# Minibinder substitutions against KhpA

The target was the bacterial RNA-binding protein KhpA.

Target sequence: MVELLSYITVNLVDHPEDVVLDILRQDGRDVYRVKVHPDDLGRIIGKGGQTARALRTVLQAVSARTDQRLGLEIVE

Starting minibinder: SEEEEEEEVEELRERGRRMIRMLRRMLGGSSGISRKLRKVFEKVLELLEGPVENIEDEEQLEDVLDGLVFLRDFIRRRRRRRRRRRQ

The predicted pose of the binder on its target:
Amino acid sequence: MVELLSYITVNLVDHPEDVVLDILRQDGRDVYRVKVHPDDLGRIIGKGGQTARALRTVLQAVSARTDQRLGLEIVE
Amino acid sequence: SEEEEEEEVEELRERGRRMIRMLRRMLGGSSGISRKLRKVFEKVLELLEGPVENIEDEEQLEDVLDGLVFLRDFIRRRRRRRRRRRQ
């Protein structure tokens, strides 16, 4: 899970050394946090949030969790 | 209407099936991705088959299709980058 998110993120950004990944539990759901260089925010979020939303959907599928919707937060 | 909604969902489902087949072909060809990531993406596509076939809610199925589009664009970007290096 984190390995997949890490690989995708590192390949999307210009500053892979600044990528920090974490998983938190908030309100009974898992939330993945992705910290990237400020110059890379547009690459990770995408037009209209499309990239970030798609990434969350992929993580949801891989987790095999049907009892909760996973969260994904892009932080600076 | 309910019949129109079911037809729209089935159309989205067929798109999902086509996308999964296409992505598997892209991963199986001479792609610019590592063997480890190829295996991860193949697992992701396997896991997305259930949602494509079984989700009845149009909005949720569209979310699954967005995930498939993301994977397609990611793989295409990697393949273009490899071709540019060879050129």

All structures and binding outcomes here were predicted computationally, and none was measured.

## 1. F74Q and R78E

After F74Q and R78E in binder helix 3, predicted affinity was lower. F74 had packed against target Y7, I8 and N11, and R78 had hydrogen-bonded to N11. The mutant could not be placed reliably. Either the lost hydrophobic packing or the charge reversal could have been responsible.

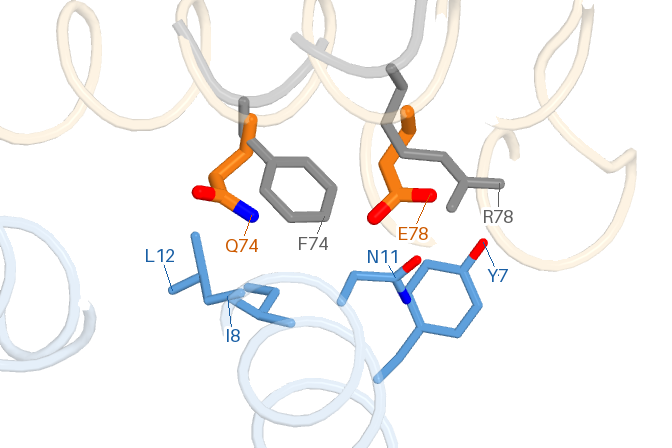
F74Q and R78E near target Y7, I8, N11 and L12, with old side chains gray, new ones orange and target residues blue. Throughout, dashed lines are the polar contacts of just the one model drawn; a bond that most other predictions lack is treated as absent in the text.

## 2. D66N and G67A

For D66N with G67A, the predicted result was a gain in binding. In helix 3, position 66 gave up its salt bridge to target R53 and only grazed A54. A67 packed against target A54 and T57, where glycine had made little contact. Alanine's methyl group and preference for helices may have helped, though neither substitution was tested alone. Both were carried forward.

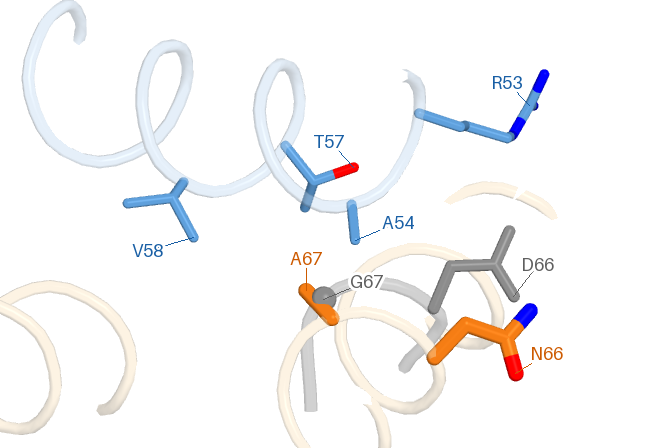
D66N and G67A beside target R53, A54, T57 and V58.

## 3. K43F

One would expect the K43F mutant to bind about as tightly as the best design so far. Neither side chain at this helix 2 position made steady contact with the target, which probably explains the indifference. K43 stayed.

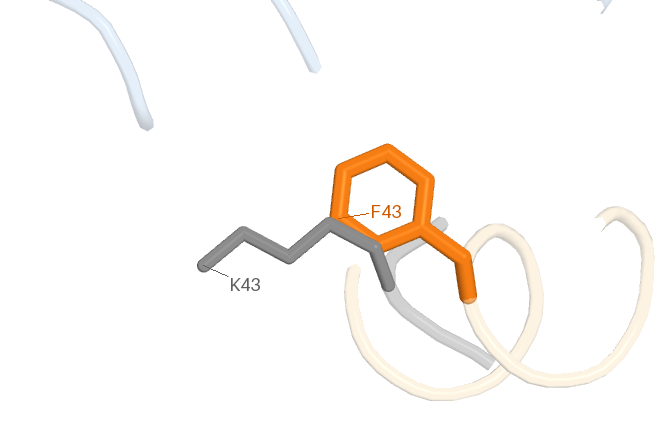
K43F, with no target residue close enough to show.

## 4. D63N

In this model, D63N appeared to leave the binder worse at binding. D63, in helix 3, had formed a salt bridge with target R53. The neutral amide could not supply that charge pairing, and the mutant's placement was uncertain.

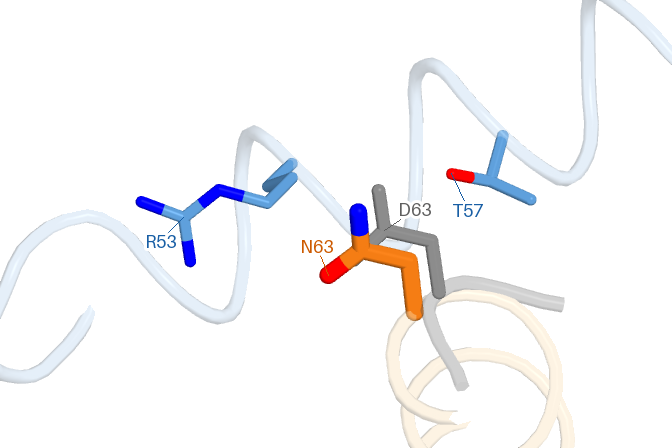
D63N near target R53 and T57.

## 5. K43F and F70V

After K43F and F70V, predicted affinity was higher. In helix 3, F70 had contacted target I8, T51, A54 and L55, whereas V70 packed against Q50, T51 and A54. The binder shifted, bringing the previously unengaged position 43 onto target L4. Since K43F alone had been neutral, the smaller valine probably enabled the gain, perhaps by letting F43 reach the target. Both were kept.

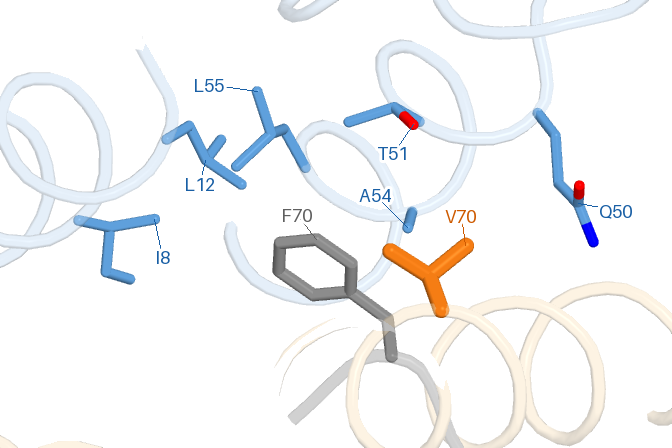
F70V among target I8, L12, Q50, T51, A54 and L55.

## 6. F41N and R81L

For F41N with R81L, the predicted result was a large loss in binding. In helix 2, F41 had only brushed target I8, while N41 lay against Y7. In helix 3, L81 removed a positive charge near target R43 but made no steady contact. The binder moved, and its K36 and L37 left Y7. That rearrangement may have outweighed any relief from repulsion.

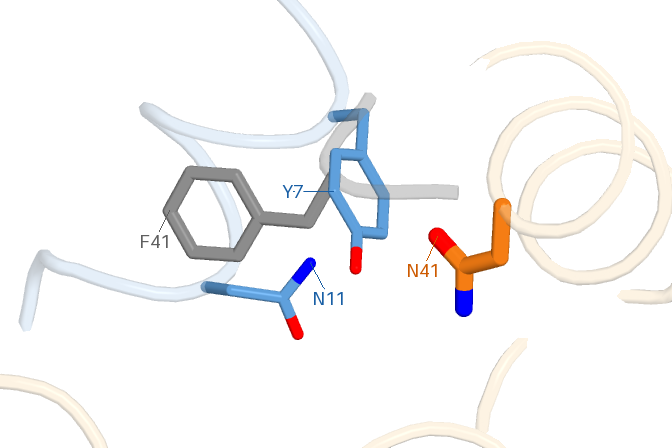
F41N near target Y7 and N11, with the old binder laid onto the new pose.

## 7. E46R and N66E

One would expect the mutant with E46R and N66E to bind far more weakly than the best design so far. E46, in helix 2, had lightly touched target R65, so arginine risked repulsion. N66 by now hydrogen-bonded to target Q50, including its backbone, and to R53. Glutamate is longer and lacks the amide's hydrogen-bond donor. No dependable pose emerged to distinguish these explanations.

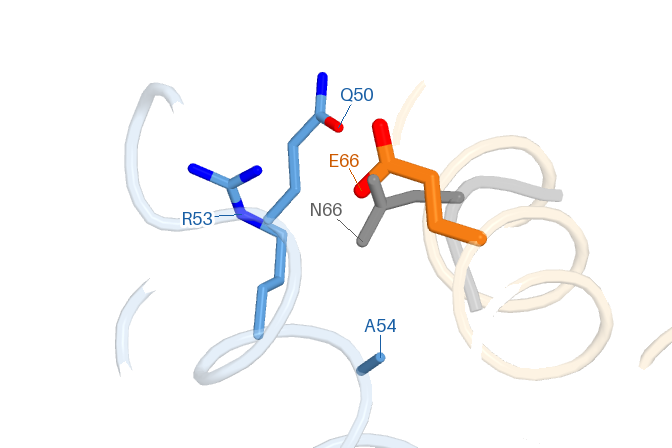
N66E beside target Q50, R53 and A54.

## 8. D63N

In this model, D63N on the updated design appeared to weaken binding. N63 packed against target R53 and hydrogen-bonded to it, but this was apparently a poor replacement for the aspartate's salt bridge.

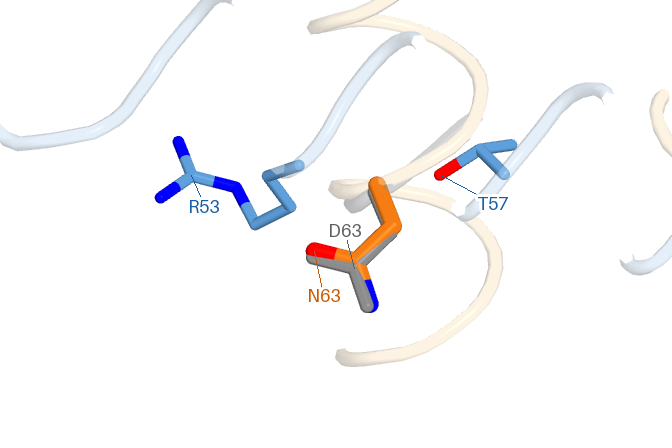
D63N next to target R53 and T57.

## 9. D63T and N66H

After D63T and N66H, predicted affinity was much lower. Threonine removed the charge that paired with target R53, and a bulkier ring replaced the amide that bonded to Q50 and R53. Disturbing these neighboring polar contacts together may explain why the mutant found no convincing pose.

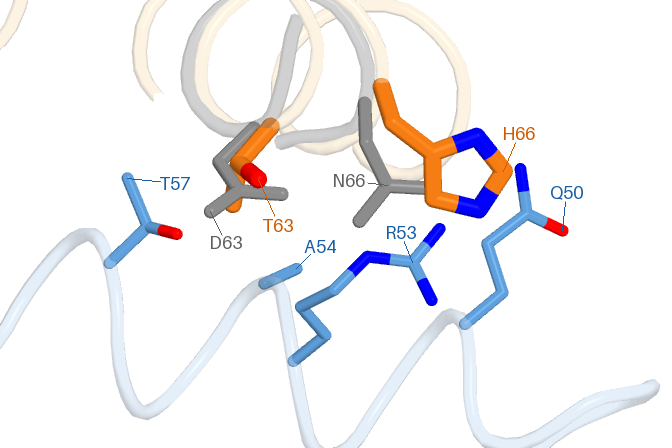
D63T and N66H laid onto the earlier pose, near target Q50, R53, A54 and T57.

## 10. V40P and V64T

For V40P with V64T, the predicted result was a loss in binding. V40 had packed against target L4, Y7 and I8, but P40 only skimmed L4. Position 64, in helix 3, remained at the fringe of target T57. Proline was the likelier cause, since it lacks the backbone hydrogen-bond donor that helix 2 would need.

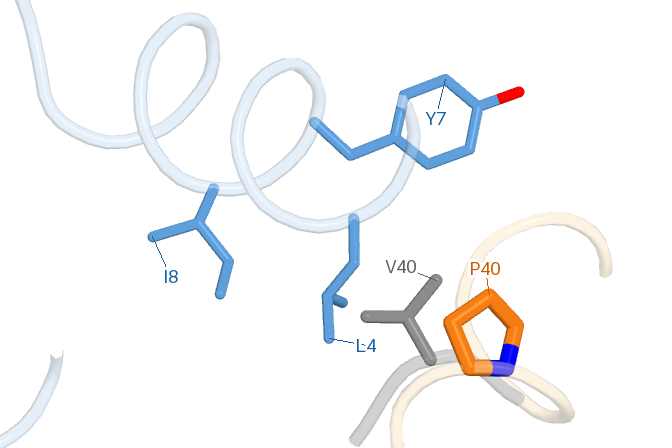
V40P facing target L4, Y7 and I8.

## 11. L48V and R78K

One would expect the mutant with L48V and R78K to bind far more weakly than the best design so far. L48, in helix 2, had made only slight contact with target A61, as had R78 with N11. The mutant had no reliable pose, and such marginal contacts did not explain the size of the loss.

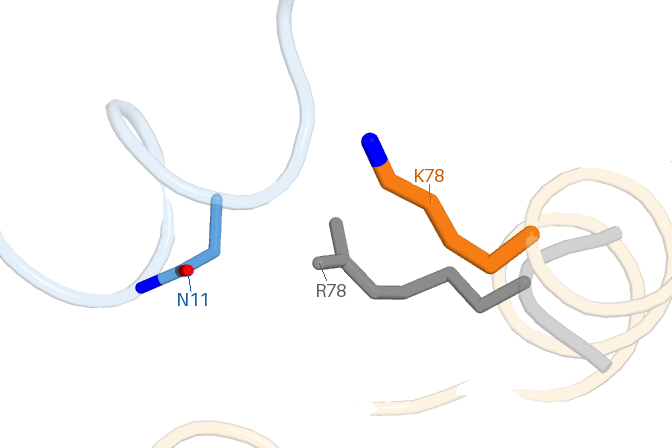
R78K near target N11.

## 12. E46I and N66S

In this model, E46I with N66S appeared to leave the binder much worse at binding, with its position unresolved. Isoleucine removed a negative charge near target R65, and serine may have been too short to reproduce the bonds to target Q50 and R53. As in mutant 7, the effects of positions 46 and 66 could not be separated.

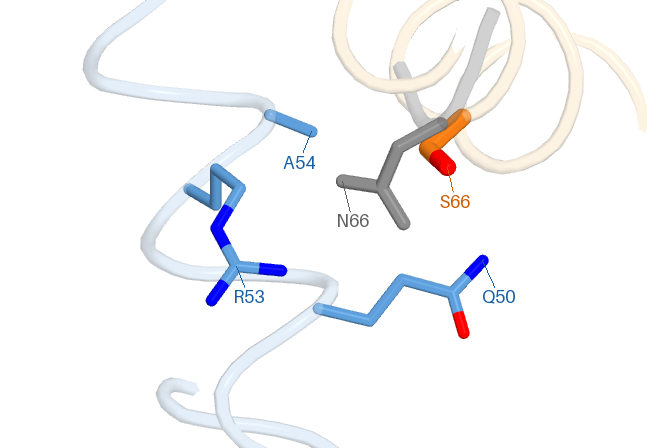
N66S beside target Q50, R53 and A54.

## 13. F74A

After F74A, predicted affinity was higher. F74 had rested on target N11 and L12, whereas A74 packed against Y7 and I8. The binder shifted, its I33 reaching target Y7 and its L37 reaching E3 and L4, while K36 and V40 left Y7. Removing the ring probably let the helices settle into a better fit. A74 was carried forward.

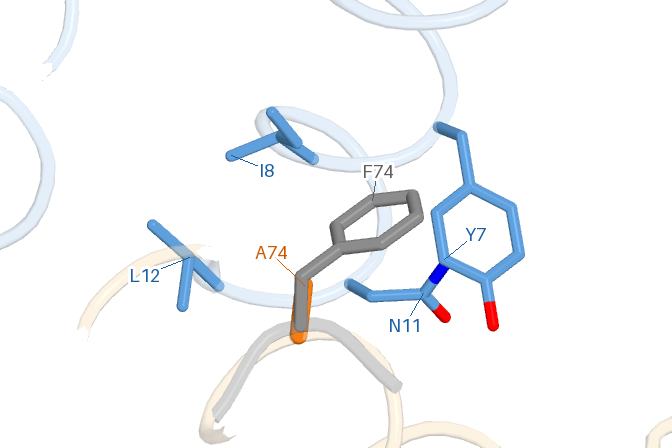
F74A near target Y7, I8, N11 and L12, with the old binder laid onto the new pose.

## 14. D63N and I75L

For D63N with I75L, the predicted result was a loss in binding. In helix 3, leucine packed against target Y7 as isoleucine had. N63 still lay against target R53 but without the salt bridge, the likelier cause given mutants 4 and 8.

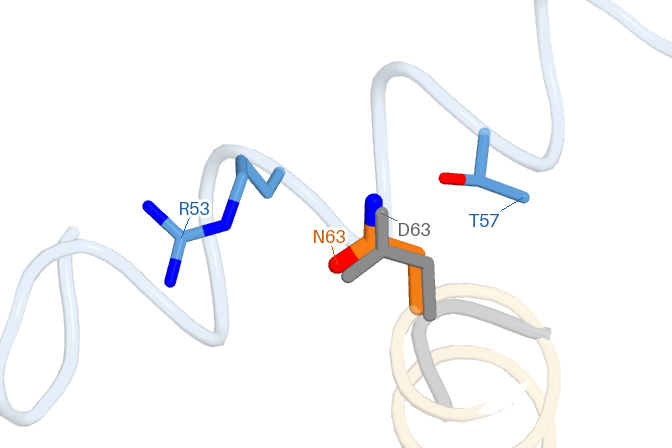
D63N alongside target R53 and T57.

## 15. E58L

One would expect the E58L mutant to bind far more weakly than the best design so far. Neither side chain at this helix 3 position touched the target steadily. The binder nevertheless shifted, its I33 leaving target Y7 and its L37 moving from E3 and L4 to N11. Local contacts did not account for this.

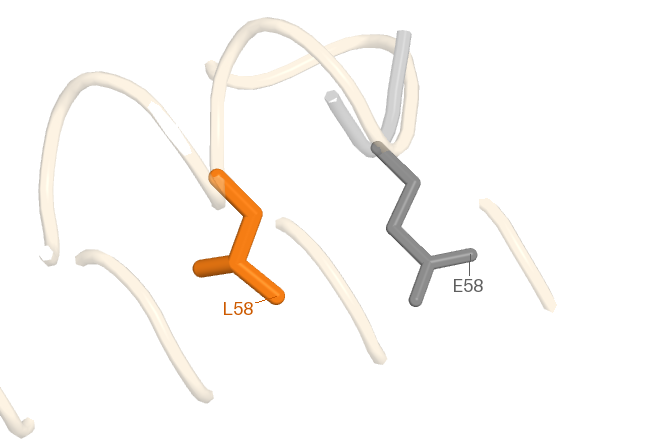
E58L with the old binder laid onto the new pose and no target residue close enough to show.

## 16. F41N

In this model, F41N appeared to weaken binding. F41 now packed against target L4 and Y7, while N41 touched only Y7, in a different pose. A small polar amide was probably a poor cover for this hydrophobic patch.

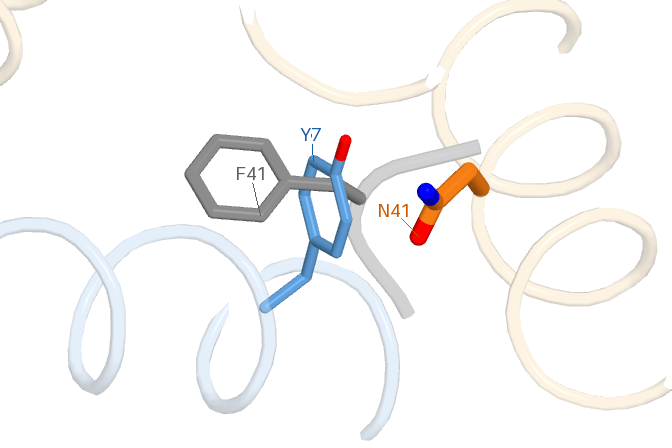
F41N near target Y7, with the old binder laid onto the new pose.

## What the predictions favored

Mutant 13 was the best overall, carrying K43F, D66N, G67A, F70V and F74A. It had a confidently modelled interface and was predicted to bind far better than the start.

Final minibinder: SEEEEEEEVEELRERGRRMIRMLRRMLGGSSGISRKLRKVFEFVLELLEGPVENIEDEEQLEDVLNALVVLRDAIRRRRRRRRRRRQ

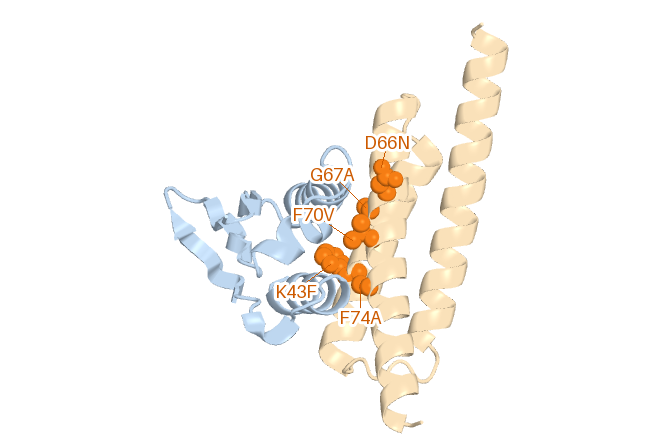
The final complex, with the target pale blue, the binder pale orange and side chains that differ from the start as orange spheres.

The predictions favored hydrophobic cover for the target's helices. Binder I33, L37, V40, F41, V44, L71 and I75 covered the patch formed by target L4, Y7 and I8, while F43 and L47 lay along the stretch from A61 to T66. Small side chains suited the helix 3 face, with A67 and V70 against target A54 and A74 against Y7 and I8.

Around this core, the models favored an acidic binder residue at 63 for target R53. Binder K36 and R77 also formed salt bridges, with target E3 and D14, though neither was varied.

The predictions argued against neutralizing binder position 63, putting asparagine at 41 or leucine at 58, and keeping phenylalanine at 74 and probably 70. Proline at 40 and replacements for N66 also looked unfavorable, but were tested only alongside other substitutions.